A nanobody against an HPt domain-containing protein from Devosiaceae

The starting design is a nanobody set against two helix ends and their adjoining loops in an HPt domain-containing protein from Devosiaceae. All structures here are computed, and every verdict on binding is a prediction drawn from the modeled interface, not a measurement.

Target: MAVEPQVQLSQPSPQRPIDRVHLARQCLGDAHLEEEILRLFDTTIATYFDRLKLAESFDDLAANLHAIKGASVGVGAVSVAALARSMEAELRAGRPLRMEQVHDLGMAVEEVRGFIARFLAEAEG

Starting nanobody: EVQLVESGGGLVQAGGSLRLSCVASGIIIENKFLAWYRQPPGNERDWVATISGDKLYYADSVKGRFTVSRDNAKNTLYLQMNSLEPEDTATYYCWDQKSMIWGQGTLVTVSS

Computed backbone of the complex, before any changes:
């Protein structure tokens, strides 16, 4: 689901892996829908990142980065989206991905997944 | 277990040509994302060229002079370097995106 942001999109702080205002807006304030979308994203992002690490060709790398970027924009995972966009730009210029880029993306994904786990645990309680 | 071995470097006059080879073992290079880099003396490694499937990319500084190719039967990546200039002097490395493994490098020296 590709969603156009408002003219002034709130940027998450370094300690907020998901733009909560963006997510709430996309879900029309429906907390149950927010939870379901975050559950789906958690599974989806883990799958795409695993595939990225196993990719052996330009096309596979590009496809997985594109998918990571699109899913992350949708839920407001701004840092993951920005990293994926930058890595996509390197590939489009023909340059290989650097080891630190892949590492940084992985750290950002882990941070978002940790946030989602805490978010969903709070919702149960 | 992935190994990349570069060869074909040496001393060449400006305007000359040289062909570098990178023999791979531990991977089959067909359709893989592979690249050439070079490290001029005292400088950082610079990207030179990329091959993945039918996709070929070149740094602006070598475009039109260098050609990357592969021979799948020999599991070997090539860099054909024409119209060499002194600023092409560097140690040349091949690189595999998936394993993020470098070869040992082969030195190319271009004299005036």

Numbering is sequential along each chain, with no antibody scheme applied. The binder's Phe33, in CDR1, lies among target Ser57, Phe58, Leu61, Leu91 and Pro96, and forms a backbone-to-backbone hydrogen bond with target Glu56. That glutamate also makes salt bridges with binder Lys32 and Lys98. Binder Ala35, Tyr37, Trp47 and Trp95 gather around the target's Pro96. CDR2 covers target Phe58, Asp59 and Gly94, while CDR3 reaches target Leu97, Met99 and Val102. Each mutant is built on, and compared with, the best design so far, which I call the baseline.

We begin with Phe33Trp, which enlarges the ring lying among the target's Phe58, Leu61, Leu91 and Pro96. In the model, it appears to impair binding severely. The mutant has no reliable placement on the target, and the likely reason is that the indole is too bulky for this hydrophobic pocket.

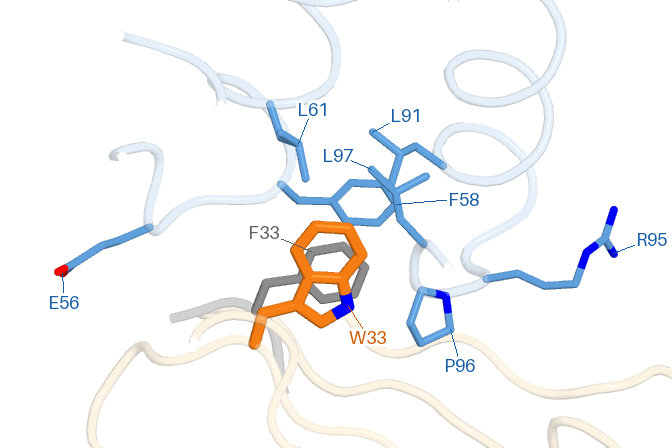
Phe33Trp near target Phe58, Leu61, Leu91 and Pro96, with the old side chain gray, the new one orange and target residues blue. In every panel, a dashed line is a polar contact in that particular model; only those that persist from model to model count as bonds in the text.

Asn31Asp/Phe33Tyr adds a hydroxyl to the same ring and charges a residue that only grazes target Glu56 and Ser57. The binder is now predicted to bind much less readily. Tyr33 hydrogen-bonds to the backbone of target Arg95, but both it and binder Tyr57 lose touch with target Phe58. The hydroxyl may shift the ring, or Asp31 may repel the target's Glu56; the pair does not separate these.

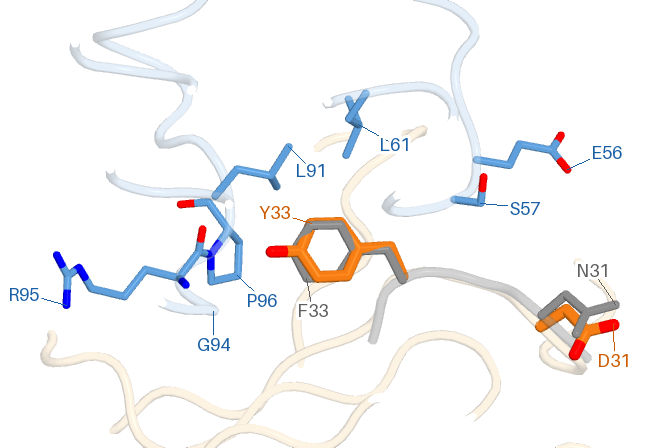
Phe33Tyr and Asn31Asp, with target Glu56, Ser57, Leu91, Arg95 and Pro96.

Lys32Tyr/Thr50Ile/Ser52Thr changes a lysine paired with target Glu56 and the residues that hydrogen-bond to the backbone of target Gly94 and Phe58. Its predicted grip is far looser than before. No dependable complex emerges. Tyrosine cannot keep the salt bridge, nor isoleucine the hydrogen bond, so several polar anchors probably go together.

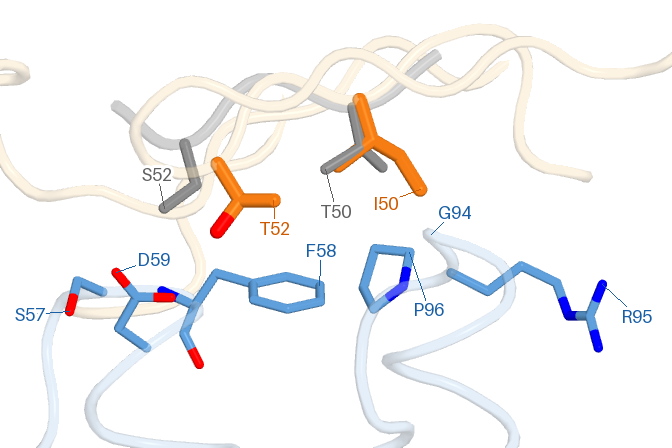
Thr50Ile and Ser52Thr laid onto the earlier design's pose, near target Phe58, Asp59 and Gly94.

Ile29Asn replaces a CDR1 residue with no steady contact on the target. Where it is made, predicted affinity climbs. Asn29 hydrogen-bonds to target Glu56, while binder Lys32 lies less closely against that glutamate but keeps its salt bridge. An idle hydrophobic side chain has become a donor beside a carboxylate, which plausibly explains the gain. This mutant becomes the baseline.

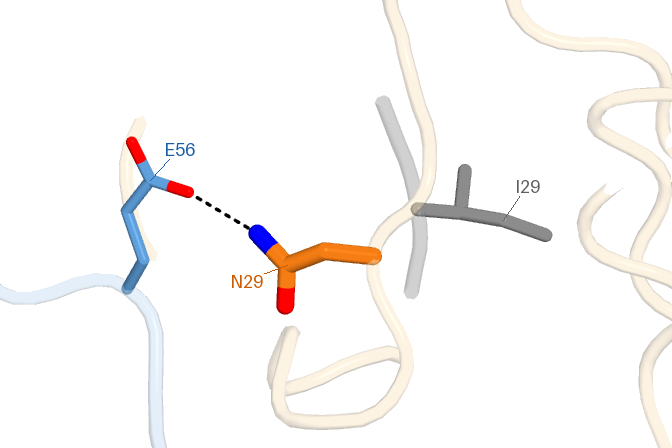
Ile29Asn beside target Glu56, with the old binder laid onto the new pose.

Lys32Leu puts a hydrocarbon side chain in place of the lysine bridging to target Glu56. Predicted binding goes down. Leu32 finds no lasting partner, and the backbone hydrogen bond from binder Phe33 to Glu56 disappears. Binder Lys55 and Tyr57 also leave target Phe58, with Tyr57 picking up target Ala93. The positive charge seems to help seat the neighboring loops as well as its own.

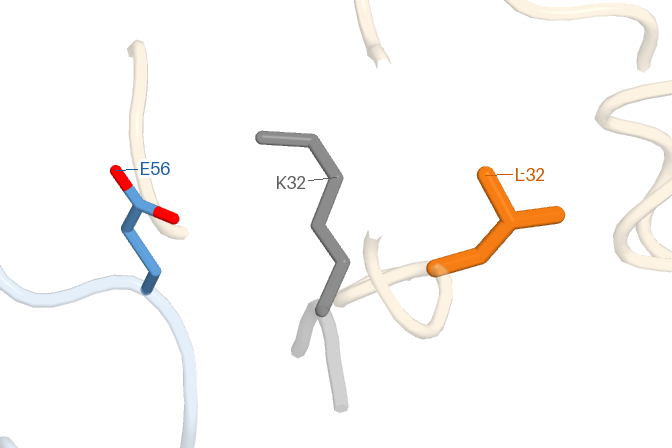
Lys32Leu beside target Glu56.

Ala35Tyr/Thr50Asn/Ser52Asn enlarges an alanine that now just brushes target Pro96, along with the CDR2 residues bonded to the backbone of target Gly94 and Phe58. As modeled, it appears to impair binding heavily. The model cannot settle on a binding mode. Asparagine can donate hydrogen bonds but has a different reach, and tyrosine needs much more room, so crowding is a reasonable guess.

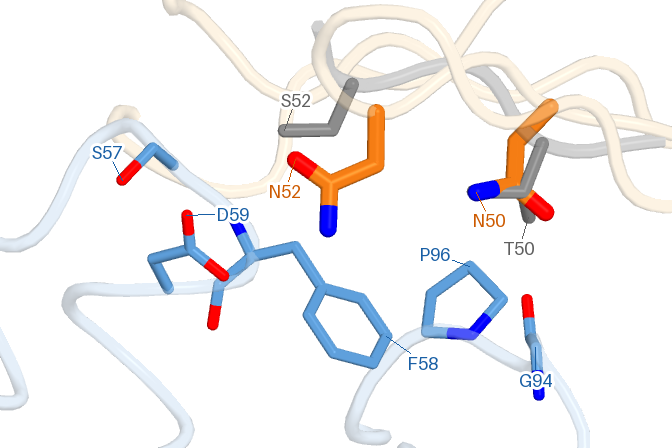
Ser52Asn and Thr50Asn laid onto the earlier design's pose, near target Phe58, Gly94 and Pro96.

Asn31Tyr/Ser52Tyr places rings at the asparagine skimming target Glu56, Ser57 and Phe58 and at the serine bonded to Phe58's backbone. This binder is expected to bind far less readily. Tyr52 still lies against target Phe58 and hydrogen-bonds to target Asp59, but the bond to the backbone is gone. Binder Asn29, Lys32 and Phe33 all lose their polar links to target Glu56. The added bulk probably levers CDR1 away, and small gains at target Ala93 and Gly94 do not compensate.

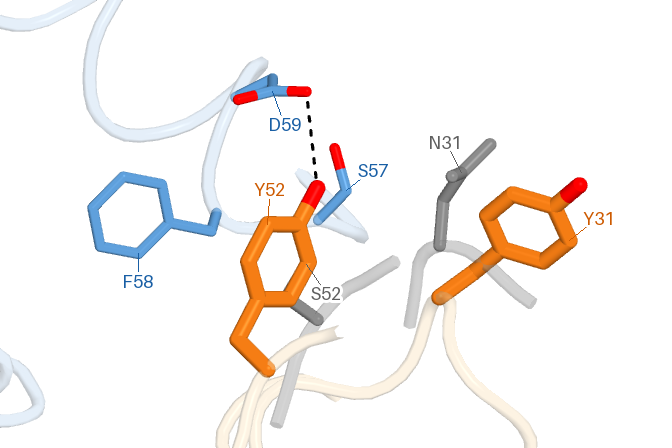
Ser52Tyr and Asn31Tyr, with target Ser57, Phe58 and Asp59.

Phe33Met/Met100Phe exchanges the ring in the hydrophobic pocket for methionine, and does the reverse at a CDR3 residue touching target Met99 and Val102. The modeled grip is tighter than before. Met33 keeps the backbone bond and the pocket contacts except target Leu61, while Phe100 adds target Arg98. A flexible chain may fit the pocket more easily, or the new ring may cover more surface; neither can take the credit alone. Both mutations enter the baseline.

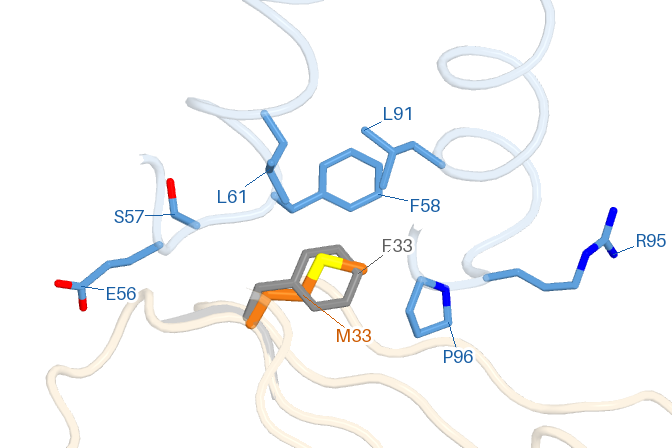
Phe33Met among target Glu56, Phe58, Leu61, Leu91 and Pro96.

Lys32Arg/Phe100Gly swaps the cation paired with target Glu56 and removes the ring resting on target Arg98, Met99 and Val102. With these made, predicted affinity is essentially preserved. Arg32 keeps the salt bridge and lies closer along Glu56, Gly100 hardly reaches target Met99, and binder Met33 lets go of target Ser57. Either the ring matters little or the arginine offsets its loss. The baseline stays as it is.

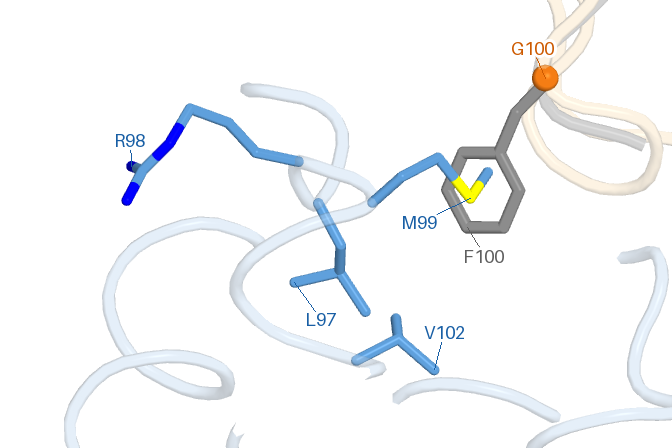
Phe100Gly, with target Leu97, Arg98, Met99 and Val102.

Lys55His/Tyr57Ala/Gln97Leu alters a lysine bridging to target Asp59, a tyrosine covering target Phe58 and Gly94, and a glutamine bonded to the backbone of target Leu97. Predicted binding goes down sharply. No trustworthy arrangement is found, perhaps because a charge pair, an aromatic surface and a backbone anchor are all given up at once.

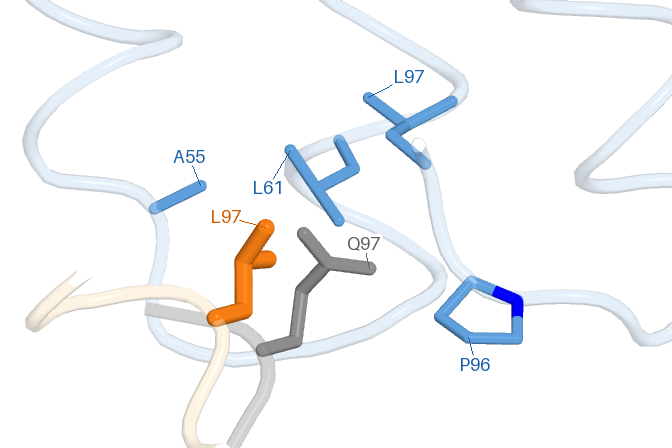
Gln97Leu, with target Ala55, Leu61, Pro96 and Leu97.

Lys32Arg/Ala35Val/Lys55Asn changes the lysines paired with target Glu56 and Asp59 and the alanine at the edge of target Pro96. In the model, this appears to enhance binding. Arg32 and binder Asn29 both nestle against Glu56, and Val35 makes firm contact with Pro96. Asn55 trades the salt bridge for a hydrogen bond to Asp59 and leaves target Phe58, while binder Met33 loses target Ser57. A snugger fit around the glutamate and proline may be responsible, though no mutation is isolated. All three join the baseline.

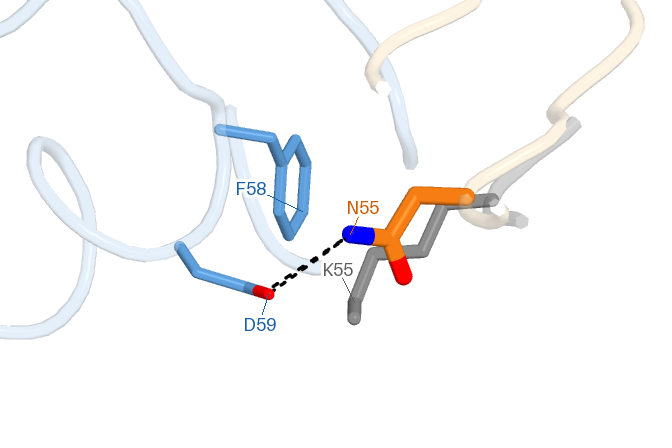
Lys55Asn beside target Phe58 and Asp59.

Met33Leu/Lys98Arg/Phe100Val changes the methionine touching target Phe58, Leu91 and Pro96, the lysine against target Leu54 and Glu56, and the ring that now rests only on target Met99. The binder is predicted to bind much less readily. Arg98 keeps the lysine's contacts, Leu33 touches target Ser57 but leaves Leu91 and Pro96, and Val100 scarcely meets Met99. Elsewhere, binder Arg32 loses its salt bridge, Asn55 its hydrogen bond and Asn29 its close fit. The larger Arg98 may disturb the other groups sharing target Glu56.

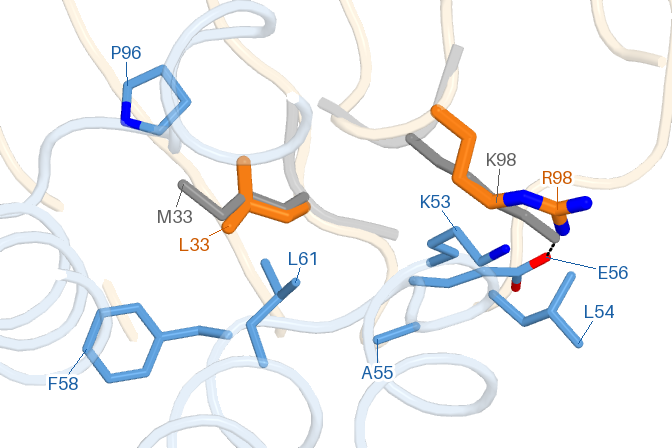
Met33Leu and Lys98Arg, with target Leu54, Glu56, Phe58 and Pro96.

Val35Tyr puts a large ring where valine meets target Pro96. Its computed grip is far looser than before. Tyr35 still contacts the proline, but binder Met33 leaves it for target Ser57 and Leu61, and binder Asn29 sits less closely on target Glu56. There seems to be room here for a small side chain only, as the earlier triple containing Tyr35 also suggests.

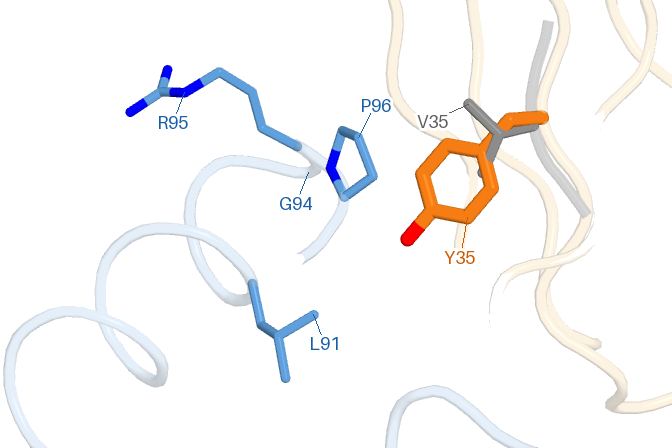
Val35Tyr, with target Leu91, Gly94, Arg95 and Pro96.

Met33Gln/Phe100Ile brings an amide into the pocket of target Phe58, Leu91 and Pro96 and replaces the ring on target Met99. With this pair, predicted affinity drops steeply. The complex is too uncertain to read contacts from. Since even glycine was tolerated at binder position 100, albeit alongside Lys32Arg, I suspect the cost of burying a polar group at 33.

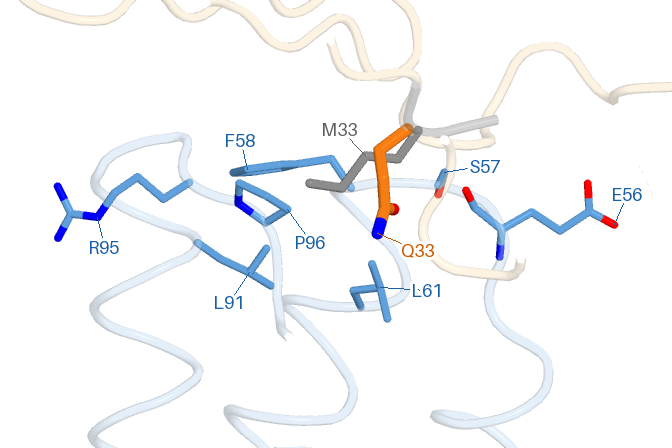
Met33Gln laid onto the earlier design's pose, among target Phe58, Leu61, Leu91 and Pro96.

Met33Lys/Tyr57Phe puts a charge in that pocket and takes the hydroxyl off the ring covering target Phe58 and Gly94. Expected binding goes down a long way. Again no convincing placement appears. An ammonium group among hydrophobic residues is the likelier culprit, although the missing hydroxyl is not tested separately.

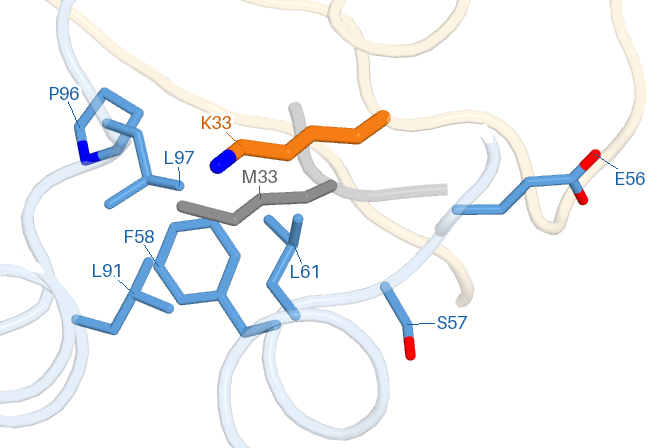
Met33Lys among target Phe58, Leu61, Leu91 and Pro96.

Asn31Gly/Arg32Lys/Met33Leu rewrites consecutive CDR1 residues, which respectively skim target Glu56 through Phe58, bridge to Glu56 and fill the pocket. The modeled effect is to impair binding greatly. The salt bridge and backbone bond survive, but Lys32 and binder Asn29 lie less snugly on Glu56, and Leu33 touches target Ser57 and Phe58 without Leu91 or Pro96. These shifts hardly explain so large a fall; glycine may loosen the loop.

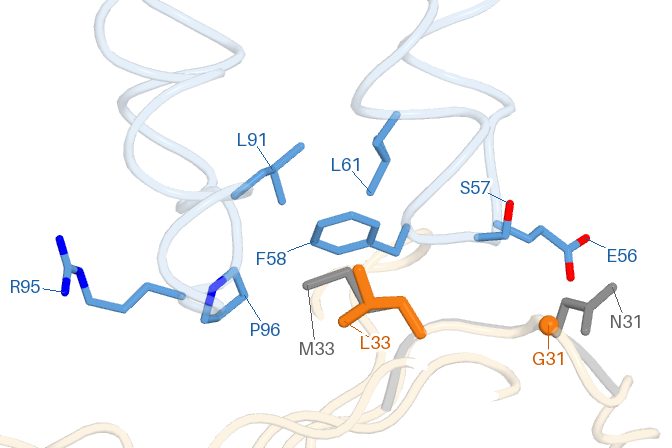
Met33Leu and Asn31Gly, with target Glu56, Ser57, Phe58, Leu91 and Pro96.

Asn55Asp/Gln97Met/Phe100Arg changes the asparagine bonded to target Asp59, the glutamine holding target Leu61 and Leu97, and the ring on target Met99. The binder is now expected to bind far less readily. Its position on the target is unresolved. Asp55 would face a like charge, and methionine cannot replace the amide's bond to the target backbone, so either could contribute.

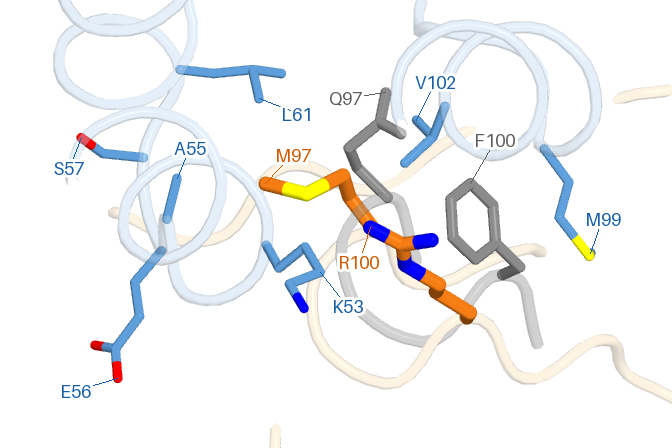
Gln97Met and Phe100Arg, with target Ala55, Leu61, Met99 and Val102.

Lys98Asn/Phe100Glu neutralizes the lysine lying on target Leu54 and bridging to Glu56, and puts an acid at the contact with target Met99. The predicted grip is much looser than before. Asn98 hydrogen-bonds to the backbone of target Ala55 and still touches Glu56, but the salt bridge and Leu54 contact are lost. Glu100 stays on Met99, while binder Asn29 eases off Glu56 and Met33 regains target Ser57. Losing a cation and adding an anion probably suits this acidic neighborhood poorly.

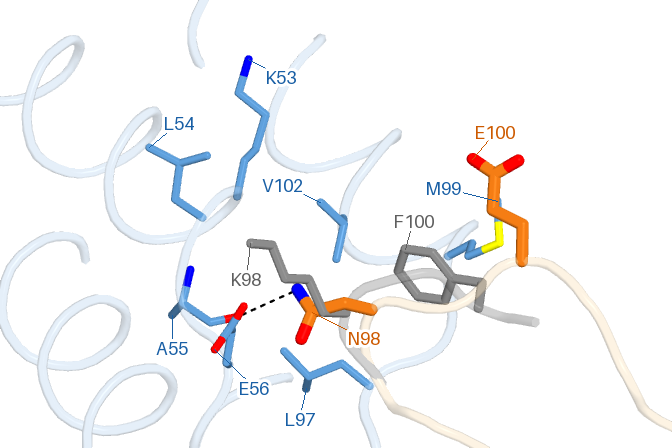
Lys98Asn and Phe100Glu, with target Leu54, Ala55, Glu56 and Met99.

Met33Leu alone replaces the methionine touching target Phe58, Leu91 and Pro96. Where it is made, predicted affinity is about preserved. Leu33 keeps the backbone bond and Phe58, and gives up Leu91 and Pro96 at little apparent cost. The large falls in the triples containing it therefore probably involve their other mutations, alone or combined with leucine. The baseline keeps methionine.

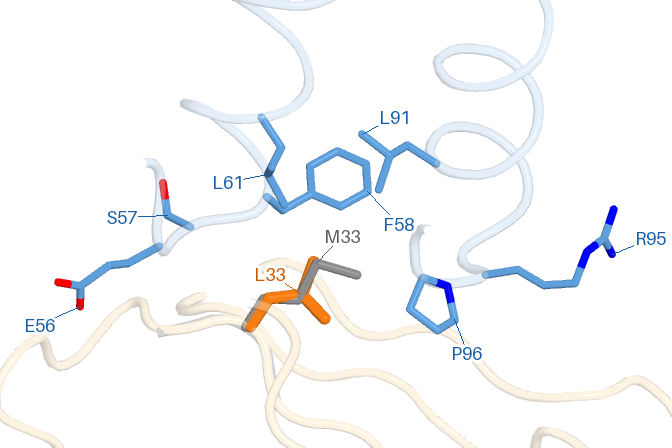
Met33Leu among target Glu56, Phe58, Leu61, Leu91 and Pro96.

The best design overall carries Ile29Asn/Lys32Arg/Phe33Met/Ala35Val/Lys55Asn/Met100Phe. It is predicted to bind far better than the start, and its interface is modeled with confidence.

Final nanobody: EVQLVESGGGLVQAGGSLRLSCVASGIINENRMLVWYRQPPGNERDWVATISGDNLYYADSVKGRFTVSRDNAKNTLYLQMNSLEPEDTATYYCWDQKSFIWGQGTLVTVSS

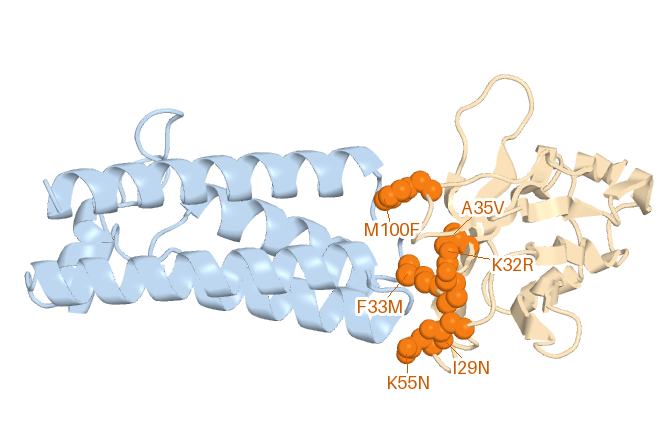
The whole final complex, with the target pale blue, the binder pale orange and side chains that differ from the start as orange spheres.

The predictions favor a binder that surrounds target Glu56 with donors and positive charge: asparagine at binder position 29, arginine or lysine at 32, lysine at 98, and the backbone of 33. For the hydrophobic pocket beside target Phe58, they favor a moderately sized nonpolar side chain at 33, with methionine and leucine about equal and phenylalanine workable. Target Pro96 is best met by a small residue such as valine at binder 35, framed by Tyr37, Trp47 and Trp95, which were never varied.

The favored designs also keep binder Thr50, Ser52 and Gln97 bonded to the target backbone, Tyr57 over target Phe58, and asparagine or lysine at 55 facing target Asp59, though these were only changed in combinations. Phenylalanine is retained at binder 100, but its own contribution is uncertain. The clearest things the predictions disfavor are tryptophan at 33, tyrosine at 35 and loss of the charge at 32. On less direct evidence, they also argue against polar groups in the pocket, bulk at 50 and 52, and new acids near the target's Glu56 and Asp59.